The starting design is an antibody Fv whose heavy chain sits against helices of the HicA toxin, from a Pseudomonadota toxin-antitoxin system, while its light chain lies along a neighboring strand.

Starting design: VH: DVQLQESGPSLVKPSQTLSLTCSVTGDSDDLAARSWIRKFPGNRLEYMGFVGYRDRTDYNPSLKSRISITRDTSKNQYYLDLNSVTTEDTATYYCANGDYDYWGQGTLVTVSA VL: DIVLTQSPATLSVTPGNSVSLSCRASQSVYKYLHWYQQKSHESPRLLIKYASTLASGIPSRFSGSGSGTDFTLSINSVETEDFGMYFCQQRVSPRVTFGGGTKLEIK

Target: MKSRHRKTLEAIFRTPTSAAVVFSDIEALVIHLGGQVLEREGSRVRLVLGDVQWRCHRPPSGKEAKKYQVEEAREFLQRAGVEP

Predicted starting complex, target first:
Amino acid sequence: MKSRHRKTLEAIFRTPTSAAVVFSDIEALVIHLGGQVLEREGSRVRLVLGDVQWRCHRPPSGKEAKKYQVEEAREFLQRAGVEP
Amino acid sequence: DVQLQESGPSLVKPSQTLSLTCSVTGDSDDLAARSWIRKFPGNRLEYMGFVGYRDRTDYNPSLKSRISITRDTSKNQYYLDLNSVTTEDTATYYCANGDYDYWGQGTLVTVSA
Amino acid sequence: DIVLTQSPATLSVTPGNSVSLSCRASQSVYKYLHWYQQKSHESPRLLIKYASTLASGIPSRFSGSGSGTDFTLSINSVETEDFGMYFCQQRVSPRVTFGGGTKLEIK
Repeated sequence: MKSRHRKTLEAIFRTPTSAAVVFSDIEALVIHLGGQVLEREGSRVRLVLGDVQWRCHRPPSGKEAKKYQVEEAREFLQRAGVEP
Repeated sequence: DVQLQESGPSLVKPSQTLSLTCSVTGDSDDLAARSWIRKFPGNRLEYMGFVGYRDRTDYNPSLKSRISITRDTSKNQYYLDLNSVTTEDTATYYCANGDYDYWGQGTLVTVSA
Repeated sequence: DIVLTQSPATLSVTPGNSVSLSCRASQSVYKYLHWYQQKSHESPRLLIKYASTLASGIPSRFSGSGSGTDFTLSINSVETEDFGMYFCQQRVSPRVTFGGGTKLEIK
């Protein structure tokens, strides 16, 4: 049985890049992994995991991340050593 | 829902190693970071450290020479070892999720000759 | 280390009245300040996250405010089940720290 966070991780790494990943699920995954979500001015957020950071813009509440954001999240997780 | 339960000895002698287990149910994945926190007599809380994905750890510098936090994902268990204890280590020990929304009930460990 | 100073150390209140608890940080923690309640023989319970967001299942009589270095937990119309310890916690970095606590007791 796969957890919600395991499912999110797999979705982020799926090819071709998914348009269905909800941004707040990415944030929840990072927190679950022991990272942080640091809110800045406006829609800006910085996700931190270990010594790796990802700066991005949070979409409106409940919306999917753009494909390029999913790709950036994937790269962020890879640099942090997280794999599906 | 996730449940965490601490277990281990309630009495440890000075200079020994304190070893505790955090057993987790309701969440069965190896992605979770779990933290150890202790509460001293007098209600002071101290973050001890965590272990997370790929066995990454972070330790409170005040404990770094004495602490080891490990996990066994097949058992969904997380372990705390604190070496060379003194009476100053008497506390209630808790494990918690990485976002601290769920905590175990805590286990009192007394260090006494 | 980021030091969190809670005041007062003890707060006596008659049920039905409102109270405010203070937490001050030694340096800015932005809004990454969280509040916990701990009653006798219980584990800490998350009340407020990110300075002002109620945690799931927490009654609306609890509220939080502040940013930077000065934070307040408010309890509107204190109920008998609210007596106990209250702690603030910062999570600006992985190494979290806690305040010394405020004991809320019946007057």

Binder residues carry H: for the heavy chain or L: for the light, and target residues have no prefix. Numbering is sequential along each chain.

In CDR-H1, H:Asp29 hydrogen-bonds to Ser3 and His32, H:Asp30 forms a salt bridge with Arg6, and H:Leu31 nestles among His5, Arg6, Leu9 and Leu33. CDR-H2 reaches Leu33 and the stretch from Ala80 to Glu83, CDR-H3 meets Ile31, and the light chain holds Gln36, Leu38 and Glu39. Every structure here, like every gain, loss or tie, is computed rather than measured.

Problem: Is the H:A33P variant predicted to bind better than the starting design?

Solution: No, it is predicted to be far poorer. H:Ala33 in CDR-H1 shares a backbone-to-backbone hydrogen bond with His32. Proline has no amide hydrogen to donate and restricts the loop's shape, either of which could explain why the variant finds no reliable placement on the target.

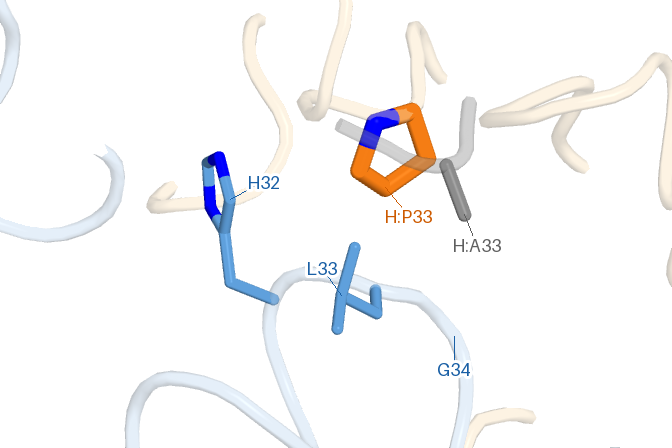
H:A33P is shown near His32, Leu33 and Gly34, with the old side chain gray, the new one orange and target residues blue. The close-ups each come from a single predicted structure, whose polar contacts are dashed; the description keeps to bonds found in a majority of the models.

Problem: Should a variant combining H:R54T, L:Y32I and L:R91N be a priority to make?

Solution: No, predicted binding falls. Originally H:Arg54 bonds to the Gly81 backbone, L:Tyr32 lies against Leu38 and Glu39 and bonds to the latter's backbone, and the L:Arg91 backbone bonds to Gln36. Shorter side chains may leave this surface poorly covered, but the new arrangement is too uncertain to tell.

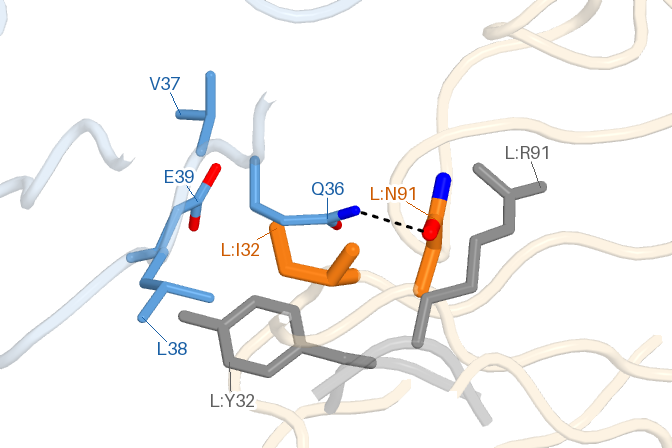
L:Y32I and L:R91N appear beside target residues Gln36 to Glu39.

Problem: True or false: H:G52S, H:D99P and L:V92E together would outperform the starting design.

Solution: True, the variant is predicted to bind better, and it becomes the working design, the base for further swaps. Where glycine made no lasting contact, H:Ser52 in CDR-H2 hydrogen-bonds to the Leu33 backbone. L:Glu92 in CDR-L3 keeps valine's backbone bond to Gln36 and adds a salt bridge to Arg40. H:Pro99 rests on Ile31, as aspartate did. The new polar contacts plausibly help, though this variant cannot divide the credit.

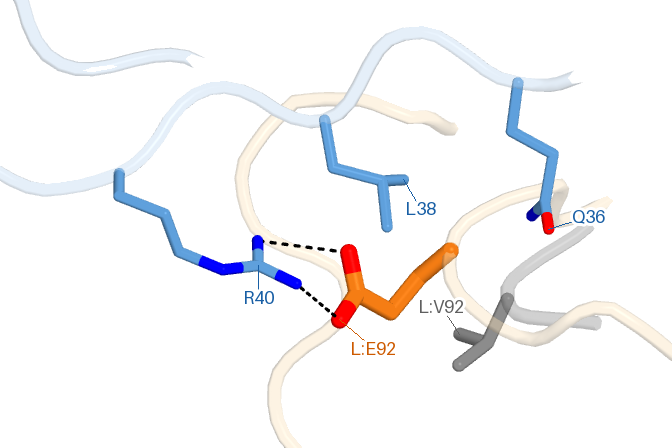
L:V92E is shown with Gln36, Leu38 and Arg40.

Problem: Does H:P99L make a better binder than the working design?

Solution: No, it is expected to make a poorer one. Both residues touch Ile31 from CDR-H3, so the contacts do not explain the loss. Proline's compact, rigid ring may suit this short loop better.

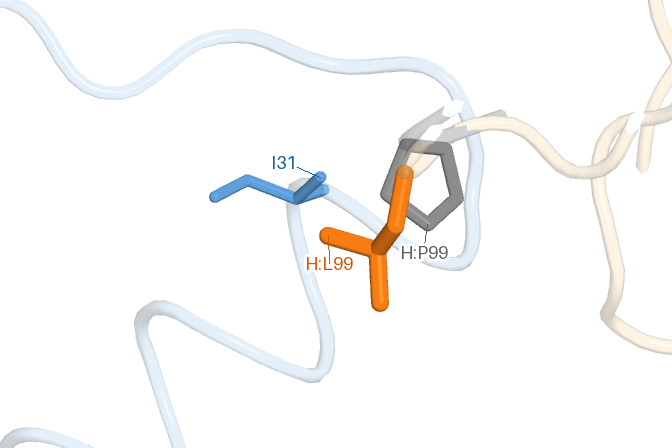
H:P99L is shown next to Ile31.

Problem: Does H:R56F deserve priority?

Solution: Not particularly, since predicted binding is about the same, and arginine stays. In the working design, H:Arg56 of CDR-H2 bonds to the Leu33 backbone. Phenylalanine cannot make that bond and leans on Gly50 instead, apparently an even trade.

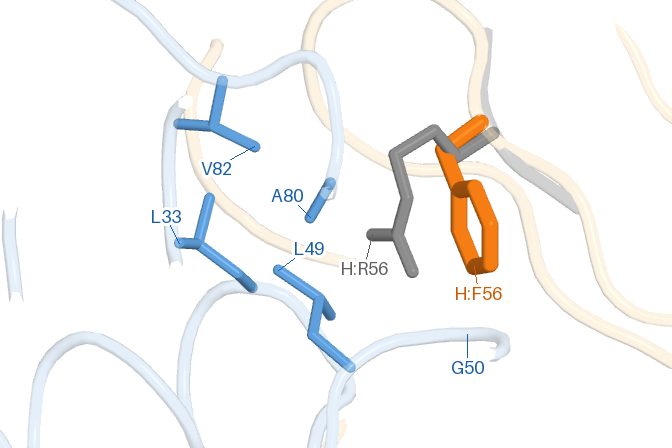
H:R56F appears with Leu33, Leu49, Gly50, Ala80 and Val82.

Problem: True or false: a variant with H:L31F, H:Y53K and L:Y32H would beat the working design.

Solution: False, it is predicted to fall far behind. H:Phe31 keeps leucine's neighbors and also reaches Leu29 and His32. H:Lys53 retains the bond to the Glu83 backbone but loses tyrosine's packing against Leu33 and Val82, while L:His32 preserves its predecessor's contacts. Elsewhere, H:Ser52 and H:Arg56 release the Leu33 backbone, the arginine turning to Ala80, and L:Lys31 stops packing against Glu39. Crowding and lost hydrophobic cover are plausible causes, but neither is isolated.

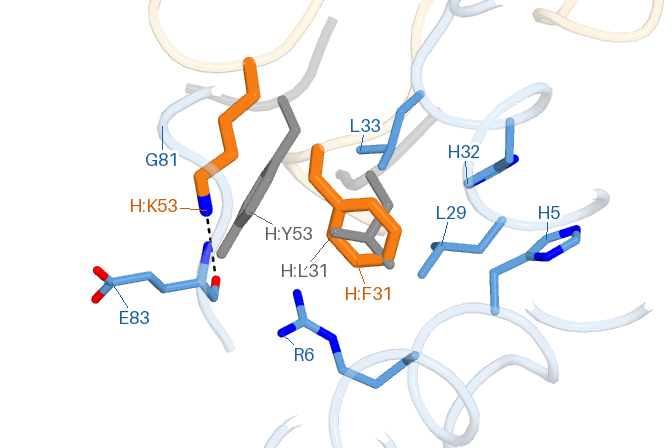
H:L31F and H:Y53K are shown with target residues including Arg6, Leu29, His32, Leu33 and Glu83.

Problem: Is the version carrying H:L31F, H:R56Y and L:Y30Q a better binder?

Solution: No, it is modelled as much poorer. H:Phe31 again adds His32, H:Tyr56 trades the Leu33 bond for contact with Gly50, and L:Gln30 grazes Glu39 where tyrosine grazed Arg40. H:Arg54 gains packing with Gly81 and L:Pro94 with Gln36, while L:Lys31 loses it with Glu39. Both variants with H:Phe31 do badly, suggesting that the ring is too bulky between the helices, although other swaps accompany it each time.

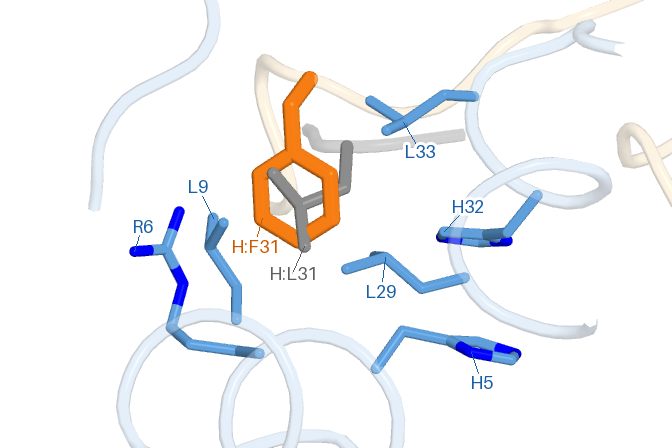
H:L31F sits among His5, Arg6, Leu9, Leu29, His32 and Leu33.

Problem: Should H:S52G with H:R54G and L:S93N move up the queue?

Solution: No, computed binding drops. H:Gly52 gives up the bond to Leu33, and H:Gly54 loses arginine's faint contact with Gly81, Glu83 and Pro84. L:Asn93 only brushes Gln36, like the serine before it. Besides removing a hydrogen bond, the glycines may loosen CDR-H2.

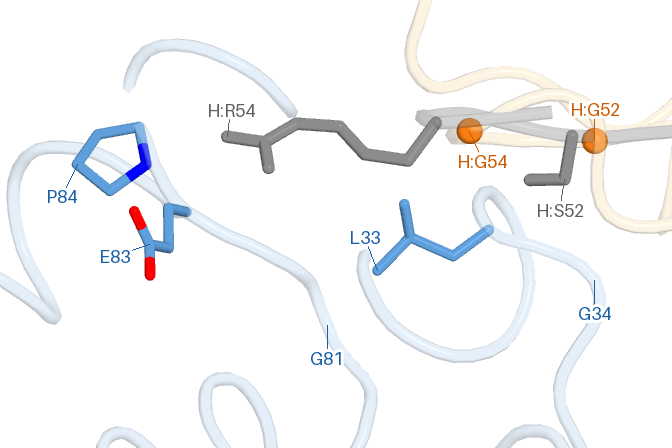
H:R54G and H:S52G appear with Leu33, Gly34, Gly81, Glu83 and Pro84.

Problem: True or false: H:R54H would outperform the working design.

Solution: False, it is expected to underperform. Histidine hydrogen-bonds to the Gly81 backbone, whereas arginine only skims that loop. The contacts do not account for the decline, a reminder that an added hydrogen bond need not be a net gain.

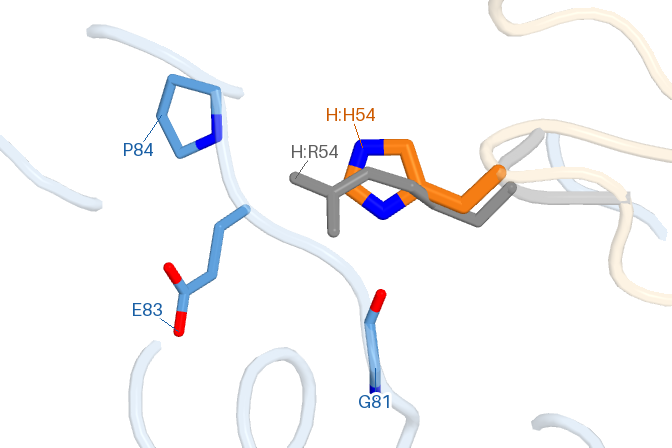
H:R54H is shown near Gly81, Glu83 and Pro84.

Problem: Do H:D29A, H:S52D and L:Y32W together give a better binder?

Solution: No, the prediction is far worse, and no dependable binding arrangement emerges. Alanine cannot supply the side-chain hydrogen bonding available to H:Asp29 at His32. Aspartate brings a negative charge to where H:Ser52 meets the Leu33 backbone, and tryptophan needs more room than L:Tyr32 beside Leu38 and Glu39. Any of these could contribute.

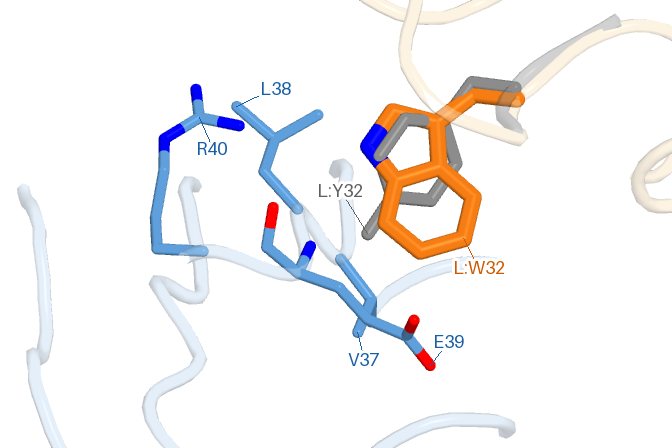
L:Y32W is shown beside Val37 to Arg40, with the variant overlaid on the earlier design's pose.

Problem: Is the combination of H:D29A, H:R56F and L:Y50N worth prioritizing?

Solution: No, predicted binding falls steeply, and the variant cannot be placed with confidence. Beforehand, H:Asp29 bonds to His32, H:Arg56 bonds to the Leu33 backbone, and L:Tyr50 in CDR-L2 just reaches Ile31. Because H:R56F alone is neutral, suspicion falls on the other swaps or the combination. H:D29A now figures in two large losses, though never alone.

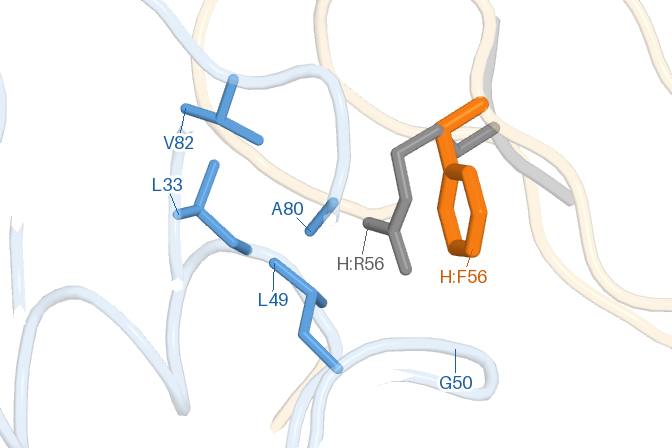
H:R56F is drawn alongside Leu33, Leu49, Gly50, Ala80 and Val82.

Problem: True or false: H:L31I, L:Y30L and L:K31N would improve on the working design.

Solution: False, the variant is predicted to bind less well. H:Ile31, branched closer to the backbone than leucine, exchanges His5 for His32. L:Leu30 shifts a marginal contact from Arg40 to Glu39, and neutral L:Asn31 forfeits lysine's salt bridge with Glu39. H:Arg56 also loses its Leu33 bond. Altered fit, lost charge pairing or both may be responsible.

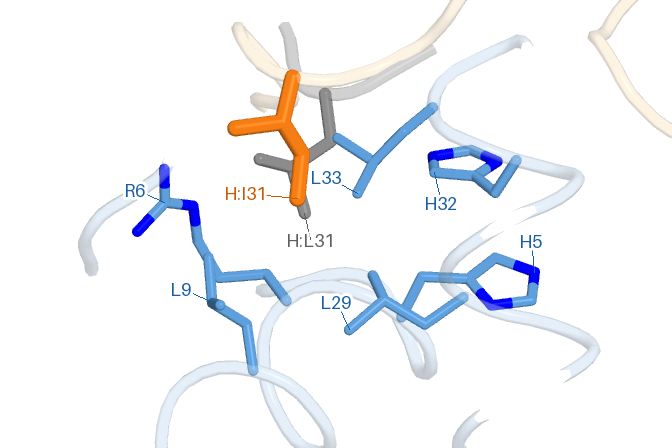
H:L31I is shown among His5, Arg6, Leu9, Leu29, His32 and Leu33.

Problem: Should H:S52G on its own be prioritized?

Solution: No, expected binding decreases. Glycine makes no steady contact, so serine's bond to the Leu33 backbone disappears, and the one from H:Arg56 goes with it. This reversal isolates serine's contribution: its small hydroxyl seems both to grip the target and to help position the neighboring arginine.

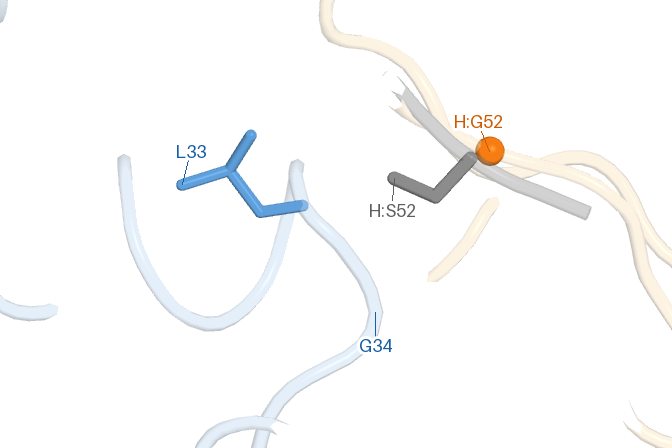
H:S52G appears beside Leu33 and Gly34.

Problem: Is the variant with only L:Y32H a better binder than the working design?

Solution: Yes, it is predicted to be better and becomes the new working design. Like tyrosine, this CDR-L1 histidine lies against Leu38 and Glu39 and bonds to the Glu39 backbone. Nearby, L:Tyr30 settles onto Arg40, while L:Lys31 loses its packing with Glu39. The smaller ring may let the loop sit more comfortably along the strand. Its earlier poor showing alongside H:L31F and H:Y53K therefore probably reflects those companions.

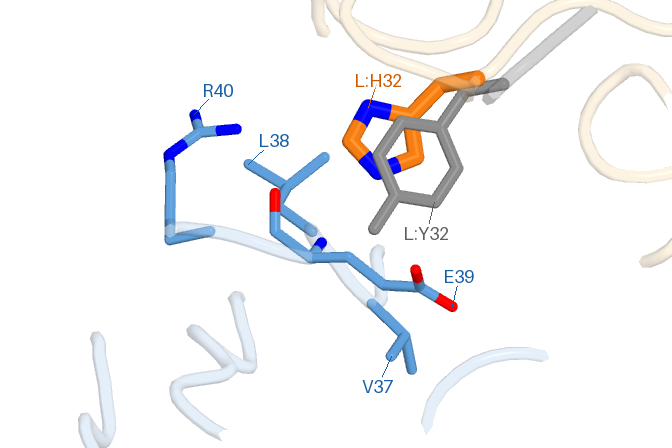
L:Y32H is shown with Val37, Leu38, Glu39 and Arg40.

Problem: Is there reason to prioritize H:R54N?

Solution: No particular reason, as modelled binding is essentially unchanged, and arginine is kept. In the current working design H:Arg54 bonds to the Gly81 backbone, and asparagine does the same. Length and positive charge seem dispensable here, although histidine's earlier result shows that making this bond is no guarantee.

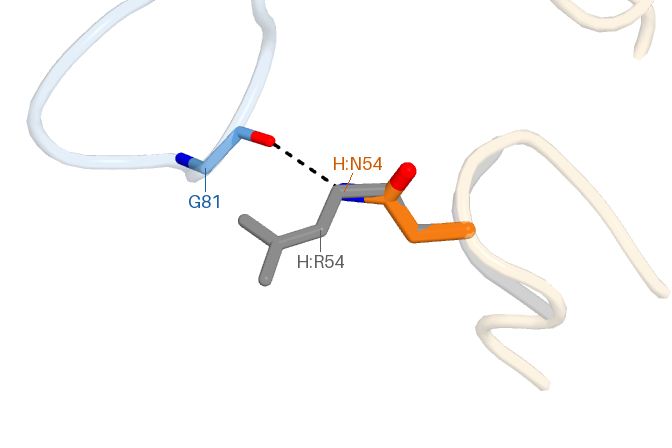
H:R54N is shown beside Gly81.

Problem: True or false: H:R34Y would outperform the working design.

Solution: True, predicted binding improves, and the swap is carried forward. Neither residue, at the end of CDR-H1, keeps in contact with the target, so direct interactions offer no explanation. H:Asp29 does gain packing against His32, which hints at an indirect effect on the loop's shape.

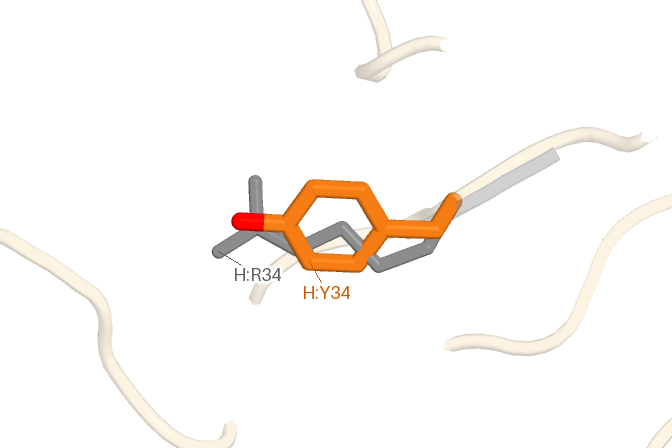
H:R34Y is shown with no target residue near enough to draw.

Problem: Does H:S52E yield a better binder than the working design?

Solution: No, it is predicted to be far poorer. Glutamate loses serine's bond to Leu33 and only brushes Leu33 to Gly35, Leu49 and Gly50. H:Phe50 leaves Gly34, and the bonds from H:Tyr53 to Ala80 and L:Glu92 to Gln36 break. New packing of H:Leu31 with His5 and H:Arg56 with Gly50 does not compensate. A long, charged side chain with no hydrogen to donate probably fits poorly against this stretch of backbone.

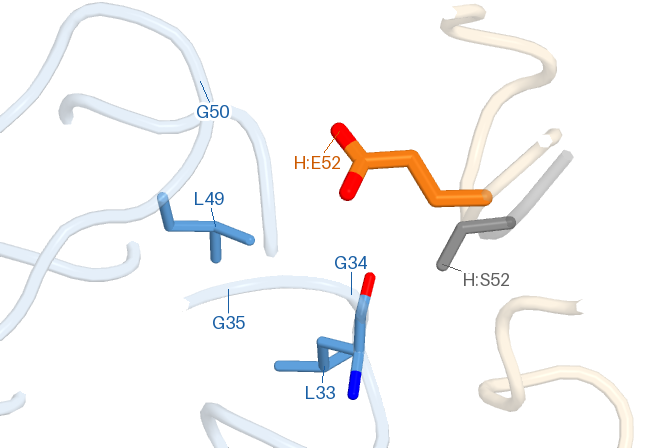
H:S52E appears with Leu33, Gly34, Gly35, Leu49 and Gly50.

The best design overall carries H:R34Y, H:G52S, H:D99P, L:Y32H and L:V92E. It is predicted to bind far better than the start, with a confidently modelled interface.

Final design: VH: DVQLQESGPSLVKPSQTLSLTCSVTGDSDDLAAYSWIRKFPGNRLEYMGFVSYRDRTDYNPSLKSRISITRDTSKNQYYLDLNSVTTEDTATYYCANGPYDYWGQGTLVTVSA VL: DIVLTQSPATLSVTPGNSVSLSCRASQSVYKHLHWYQQKSHESPRLLIKYASTLASGIPSRFSGSGSGTDFTLSINSVETEDFGMYFCQQRESPRVTFGGGTKLEIK

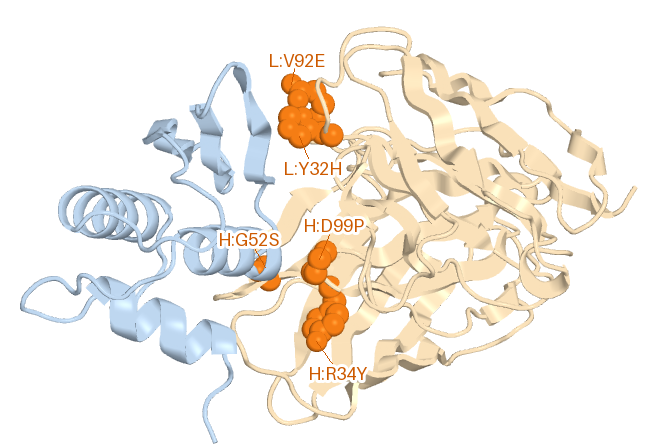
The whole final complex shows the target in pale blue, the binder in pale orange and the side chains that differ from the start as orange spheres.

The predictions favor a binder that holds both the helix ending at Leu33 and the strand that follows. On the helical side, they favor a small hydrogen-bond donor at H:Ser52 and proline over leucine at H:Pro99, against Ile31. H:Ala33 supplies a backbone bond to His32, and tyrosine is preferred to arginine at H:Tyr34, apparently for indirect reasons. The best design also retains acidic H:Asp29 and H:Asp30 facing His32 and Arg6, aliphatic H:Leu31 between the helices, and aromatic H:Tyr53 over Leu33 and Val82, though none of these is tested alone.

Along the strand, the predictions favor the compact ring of L:His32 against Leu38 and Glu39. The backbones of L:Arg91 and L:Glu92 hold Gln36, and the acidic L:Glu92 pairs with Arg40, a plausible benefit that is never isolated.

The clearest things to avoid are proline in place of H:Ala33 and glutamate or glycine in place of H:Ser52. Combined swaps also cast doubt on phenylalanine for H:Leu31 and alanine for H:Asp29. At the rim, H:R54N and H:R56F are tolerated without predicted gain, while H:R54H is disfavored.